Residue replacements in a minibinder against a RelE/ParE family toxin

The target was a type II toxin-antitoxin system RelE/ParE family toxin from Gammaproteobacteria.

Target sequence: MAKYRVTICRSARKELEQLDPMILERIFPKIEALAENPYPPGCLKIQGQKNLWRIRVGDYRVIYSVSEEEKWVDIIAVRHRSKAYRF

Starting minibinder: QKKVFDFFERFADRFSGPEYPDPLKQLLLKSFKRLVKRFKKRGSASKKELKSLFKFVFEIQKIFEENPPSEKEVKKALKLIEKLLKKLQ

Backbone model:
């Protein structure tokens, strides 16, 4: 029984669809795990964003929002670490 | 690859509970579970086949957020799953 509902926003879905399936098989179990615990070891809260978080999966970063009121995790972006963004 | 098939099974199990009683949704899950079991028995999936499996994951998540689900989208997903099952014969 999952504690949180996990969704993937449209732009993040499009980013995931472009990835090699071998990378997807590493990323999706980590996304699934967020339904049980959105704050796994190694997660980082994004500075200046109250409900925005990041985890690492190999060379990729999964950015997600957490609503504790709705028990909802929304996957916002999936980015390669070489894209030096502020997330 | 064994880890990814376990993921697909756990994904499907997450939606098998009583909180999702719609018969069309459960029919779609049953078909997807059958497909995953076939790949697990074979022990491997090509890159193209994995891409299709992940596409089904995305479609199932989308369909399960709707009440009632789109019958058109469910039938489309079922047809694609059946097509892939036939190729695995």
């Amino acid at each position: 029984m999952a504690k949180y509902r996990v969704t993937i926003c449209r732009s993040a879905r499009k980013e995931l669809e472009q990835l090699d399936p071998m990378i997807l098989e590493r990323i999706f179990p980590k996304i699934e795990a967020l339904a049980e615990n959105p704050y796994p070891p190694g997660c980082l809260k994004i500075q200046g964003q109250k409900n925005l978080w990041r985890i690492r999966v190999g060379d990729y970063r999964v950015i997600y929002s957490v609503s504790e009121e709705e028990k909802w995790v929304d996957i916002i972006a999936v980015r390669h670490r070489s894209k030096a963004y502020r997330f | 690859q064994k880890k990814v098939f376990d993921f697909f099974e756990r994904f499907a199990d997450r939606f098998s509970g009583p909180e999702y009683p719609d018969p069309l949704k459960q029919l779609l899950l049953k078909s997807f579970k059958r497909l995953v079991k076939r790949f697990k028995k074979r022990g491997s999936a090509s890159k193209k086949e994995l891409k299709s499996l992940f596409k089904f994951v995305f479609e199932i998540q989308k369909i399960f957020e709707e009440n009632p689900p789109s019958e058109k989208e469910v039938k489309k997903a079922l047809k694609l799953i059946e097509k892939l099952l036939k190729k695995l014969q």

All structures and binding outcomes here were computed, not measured.

The first step was L50F/F54D, in the binder's third helix. Neither old residue had dependable contacts, because the starting design, which served as the reference, could not be placed confidently on the target. Introduced into this reference, the pair produced a predicted loss in binding. The variant's placement was also uncertain, so contacts offered no explanation.

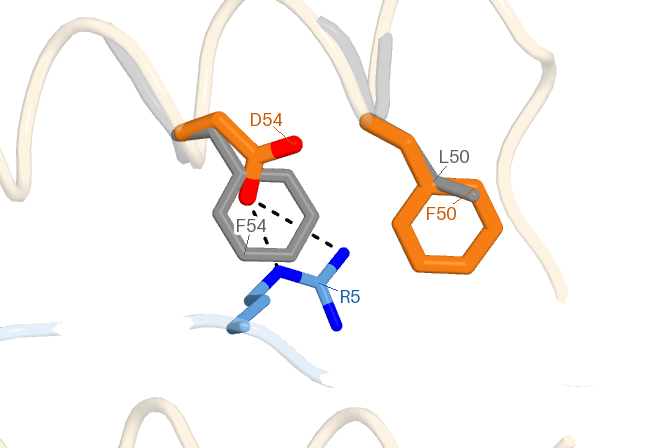
L50F/F54D near target R5, with the old binder laid onto the new pose, old side chains in gray, new ones in orange and target residues in blue. These views use one predicted model apiece and draw its polar contacts as dashes; the description keeps to bonds found in a majority of the models.

F54I/F58K exchanged two aromatic rings in that helix for a branched hydrocarbon and a positive charge. The predicted binding verdict was unfavorable. No reliable pose emerged, and the starting design stayed the reference.

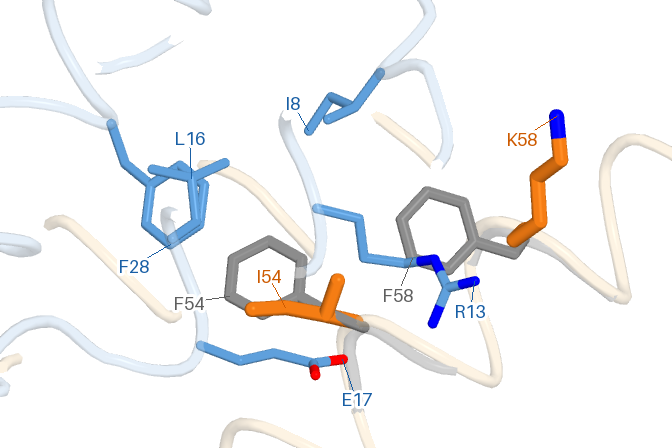
F54I/F58K with target I8, R13, L16, E17 and F28, the old binder laid onto the new pose.

V4I/F54E enlarged a side chain in the first helix and put an acid in the third. For this variant, predicted binding deteriorated. Its position on the target was unresolved, and it was dropped.

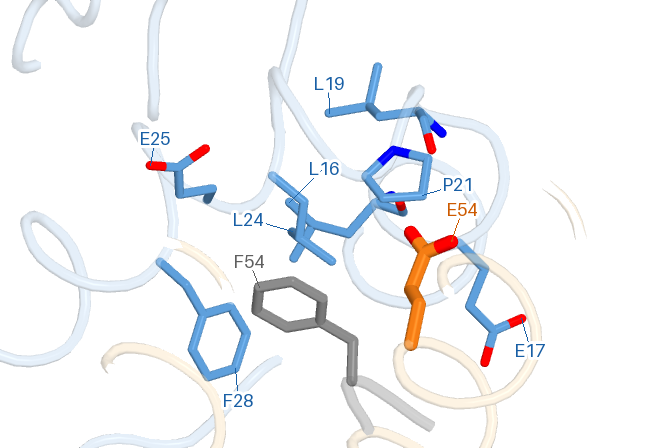
F54E with target L16, E17, L19, P21, L24, E25 and F28.

K47D/E59R reversed two charges on the third helix. According to the structural model, this decreased binding. Without a trustworthy pose, neither reversal could be tied to a target partner, and neither was kept.

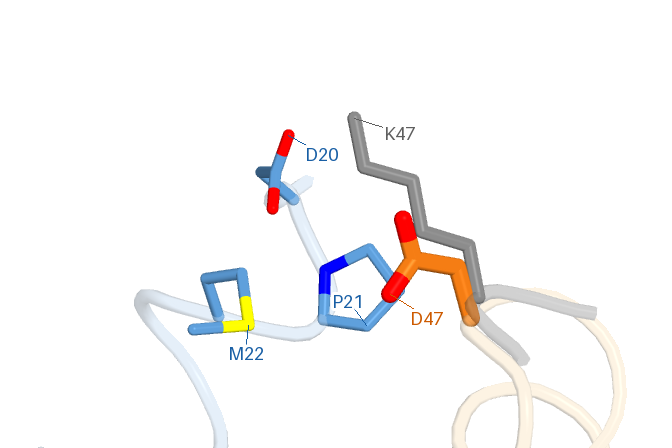
K47D with target D20, P21 and M22.

R10Q/F54L removed a charge from the first helix and a ring from the third. The pair produced a loss in modelled binding, again with no settled arrangement to interpret, and was discarded.

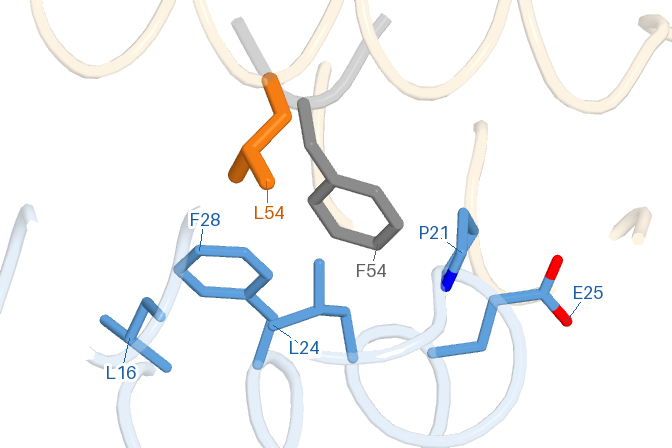
F54L with target L16, P21, L24, E25 and F28.

R10K/E65S kept the first helix's positive charge while trading a third-helix acid for a small polar group. Here the predicted verdict was neutral. The pose remained uncertain, and the reference was unchanged.

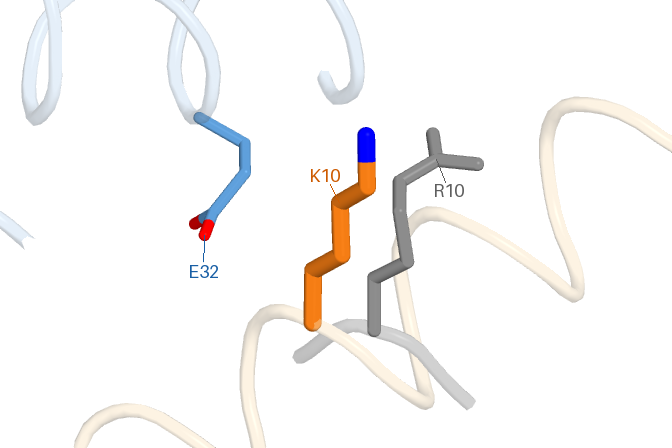
R10K beside target E32.

F7A/E65Q trimmed a first-helix ring to a methyl group and turned the same acid into an amide. Predicted binding improved greatly, and this became the reference. The binder now had a credible pose, with A7 against target F28, P29 and E32, and Q65 grazing target T7, I8 and R13. The phenylalanine may have been too bulky to let the two helical surfaces meet, although the replacements were never tested separately.

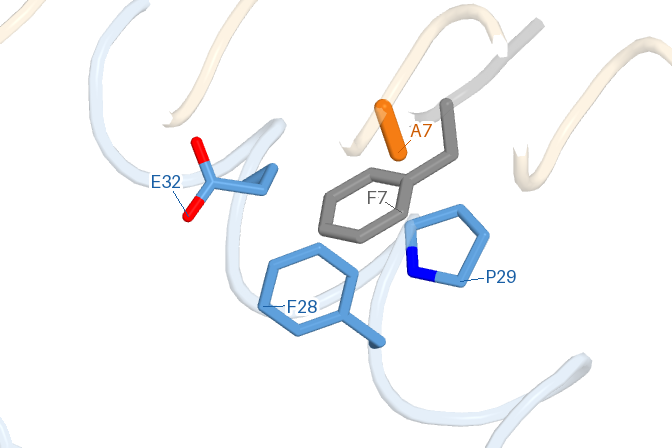
F7A with target F28, P29 and E32.

Next came R14Q/Q61T. Binder R14, in the first helix, had touched target A2, hydrogen-bonded to the backbone of V6 and formed a salt bridge with E32. Binder Q61, in the third, had only brushed target V6, T7 and I8. According to the model, the pair increased binding, and it was carried forward.

Q14 kept the bond to target V6 and added one from its own backbone to target R5, while T61 rested against target R13. Binder R10 took over the salt bridge with E32, and binder V4 reached target P29, though binder F11 lost touch with E32. An amide suits the exposed backbone of a strand, and with R10 serving the acid, a charge at position 14 was probably dispensable.

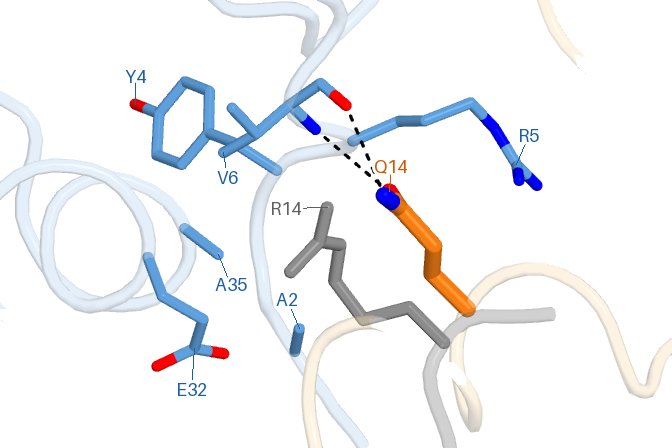
R14Q with target A2, Y4, R5, V6, E32 and A35.

In Q1R/F54E/K62D/N67Y, the binder's terminal Q1 had touched target E25, F54 had lain against target L24, E25 and F28, and K62 against target R13. Loop residue N67 had no lasting partner. Introduced into the reference, the set produced a large predicted loss in binding and was rejected. The pose was no longer reliable. One plausible cause was the acid at 54, facing a largely hydrophobic patch and the like charge of target E25.

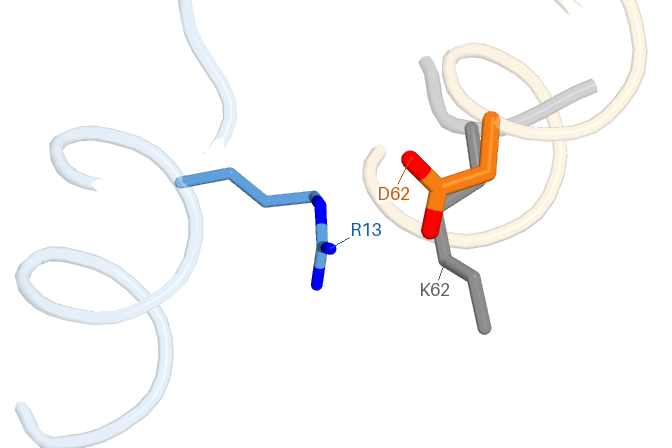
K62D beside target R13, the variant laid onto the earlier design's pose.

A7M/Q14V/F54I/F58Q altered the binder's small contact at target F28, P29 and E32, its hydrogen-bonding amide, and two rings. F54 had covered target L24, E25 and F28, and F58 had covered target R13, L16, E17 and L24. The computed verdict was strongly unfavorable, so the reference stood. No dependable pose survived. Crowding at 7, a valine unable to hydrogen-bond through its side chain, and reduced hydrophobic cover could each have contributed.

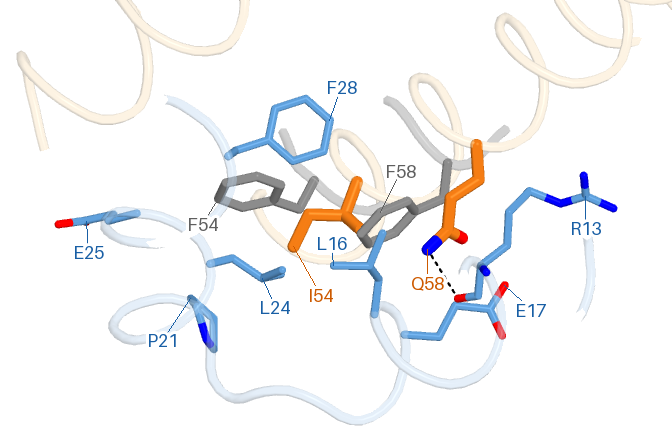
F54I/F58Q with target R13, L16, E17, P21, L24, E25 and F28.

F54A/F58K changed only those two rings, which flanked target L24. For this variant, predicted binding deteriorated sharply, and it was set aside. The model could no longer place the binder with confidence. Alanine would leave a gap and lysine would bring a charge close to target L16, suggesting that at least one of these positions needed hydrophobic bulk.

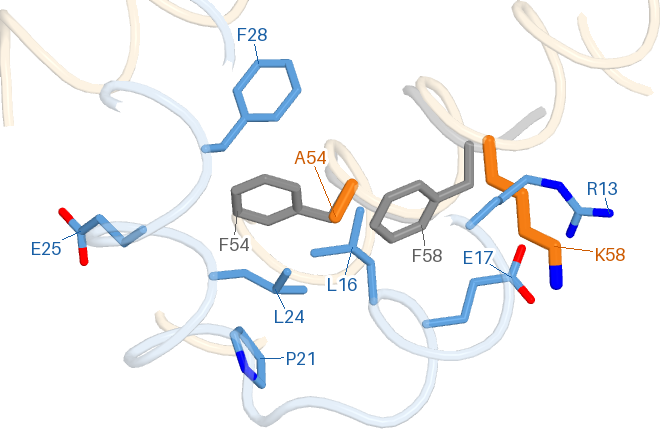
F54A/F58K with target R13, L16, E17, P21, L24, E25 and F28, the variant laid onto the earlier design's pose.

K51Y/K62Y replaced third-helix lysines that had rested on target P21 and R13, respectively. According to the model, binding decreased greatly, and the lysines stayed. Y51 still met P21, but Y62 only skimmed target R10 and R13. Binder F58 lost target L24, T61 lost target R13, and Q65 lost a hydrogen bond to the backbone of target V6. Flexible lysines may have fitted where stiff rings displaced the helix.

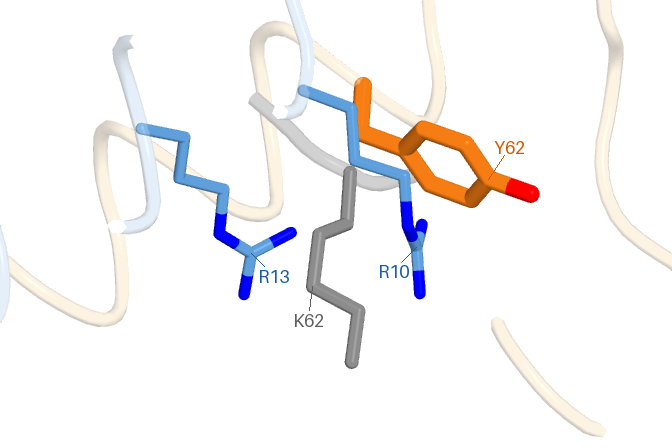
K62Y with target R10 and R13.

K3T/F11Y/Q14L/F54M involved binder K3, a loop residue that had grazed target P29, along with F11 and F54, which both lay on target F28, and Q14, bonded to the target strand. The set produced a large loss in predicted binding and was not kept. With the pose uncertain, the cause was too, but leucine could not supply the amide's hydrogen bond, and both rings around F28 had been altered.

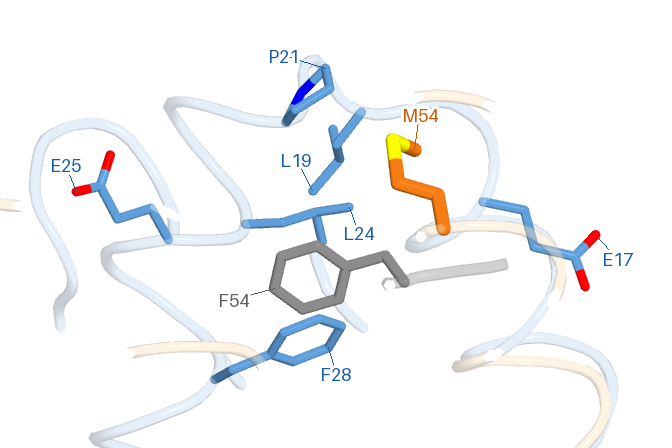
F54M with target E17, L19, P21, L24, E25 and F28.

K3F/L50A paired that lightly touching lysine with a third-helix leucine that had sat on target P21 and E25. The predicted verdict was unfavorable, leaving the reference in place. F3 still only grazed target P29, and A50 hardly reached the leucine's partners. Binder Q1 gained a hydrogen bond to target E25, but binder K47 left target M22, T61 left target R13, and Q65 lost its bond to target V6. The shorter side chain at 50 may have given the helix less support.

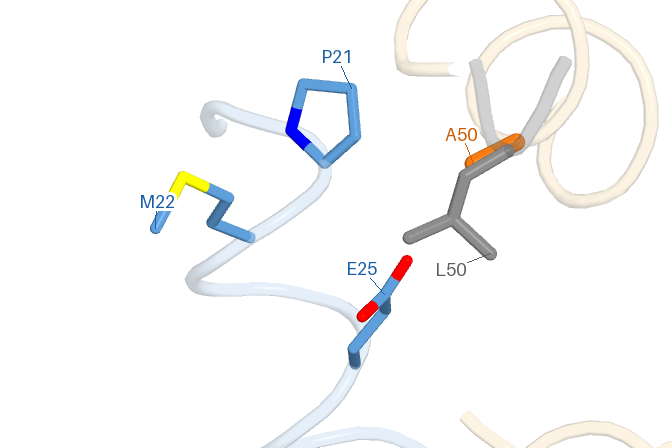
L50A with target P21, M22 and E25.

Q14I/L50Q/F54E/K62M replaced the binder's strand-bonding amide and its third-helix contacts with target P21 and E25 (L50), L24, E25 and F28 (F54), and R13 (K62). Predicted binding deteriorated severely, and the variant was dropped. It had no convincing pose. The likely trouble was mismatched chemistry, with a hydrocarbon facing polar backbone and polar groups facing hydrophobic surface.

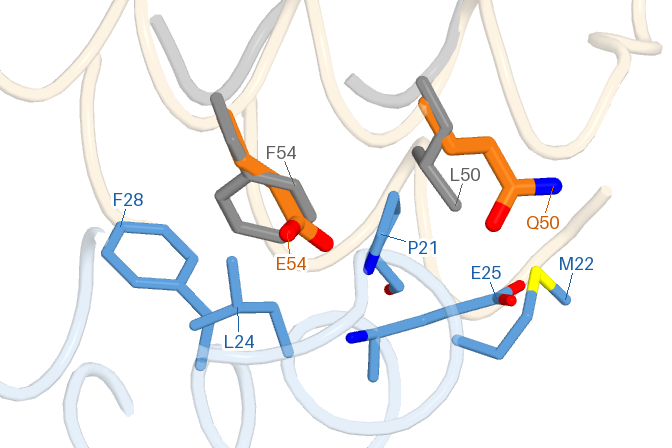
L50Q/F54E with target P21, M22, L24, E25 and F28, the variant laid onto the earlier design's pose.

In A7P/F8M/S46N/F58L, binder A7 had touched target F28, P29 and E32, and its neighbor F8 had touched F28. Loop residue S46 had no regular partner, while F58 had spanned target R13, L16, E17 and L24. According to the model, the set increased binding, and it became the reference.

P7 and M8 kept their predecessors' partners, N46 stayed clear of the target, and L58 retained all but L24. Binder F11 gained target V6 and I8, and T61 also reached I8. In exchange, binder V4 left target P29, E66 left target R10, and Q65 lost its bond to target V6. Slimmer hydrophobic side chains at 8 and 58 may have let the binder settle toward the strand, though no single replacement could be credited.

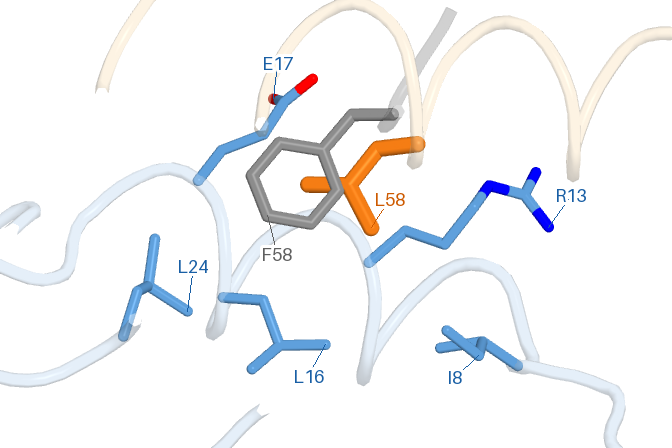
F58L with target I8, R13, L16, E17 and L24.

That variant was the best overall, with a confidently modelled interface and far better predicted binding than the start. It carried P7, M8, Q14, N46, L58, T61 and Q65.

Final minibinder: QKKVFDPMERFADQFSGPEYPDPLKQLLLKSFKRLVKRFKKRGSANKKELKSLFKFVLEITKIFQENPPSEKEVKKALKLIEKLLKKLQ

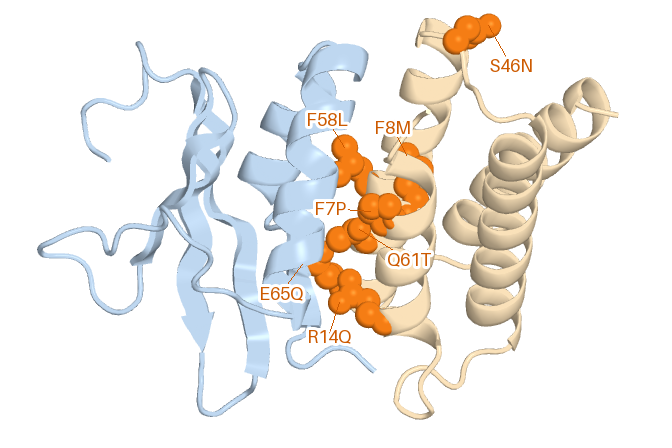
The final complex, with the target in pale blue, the binder in pale orange and side chains that differ from the start as orange spheres.

For this target, the predictions favor a hydrophobic cluster around its F28, supplied by binder positions 7, 8, 11, 54 and 57. Position 7 did best with compact alanine or proline. Phenylalanine is the safest choice at 54, since every variant lacking it fared worse, although each also carried other replacements. Position 58, over target L16, accommodated leucine or phenylalanine, and leucine at 50 is worth retaining.

Around that center, the predictions favor polar partners. Binder Q14 and Q65 offer amides to the target's strand backbone, ultimately at V6 and I8, with T61 fitting between target I8 and R13. Salt bridges join binder R10 to target E32, binder E19 to target R5, binder K47 to target D20, and binder E66 to target R13. As far as these combined replacements can tell, the things to avoid are bulk at 7, hydrocarbons at 14, charged or polar groups at 54 and 58, and tyrosines in place of both lysines at 51 and 62.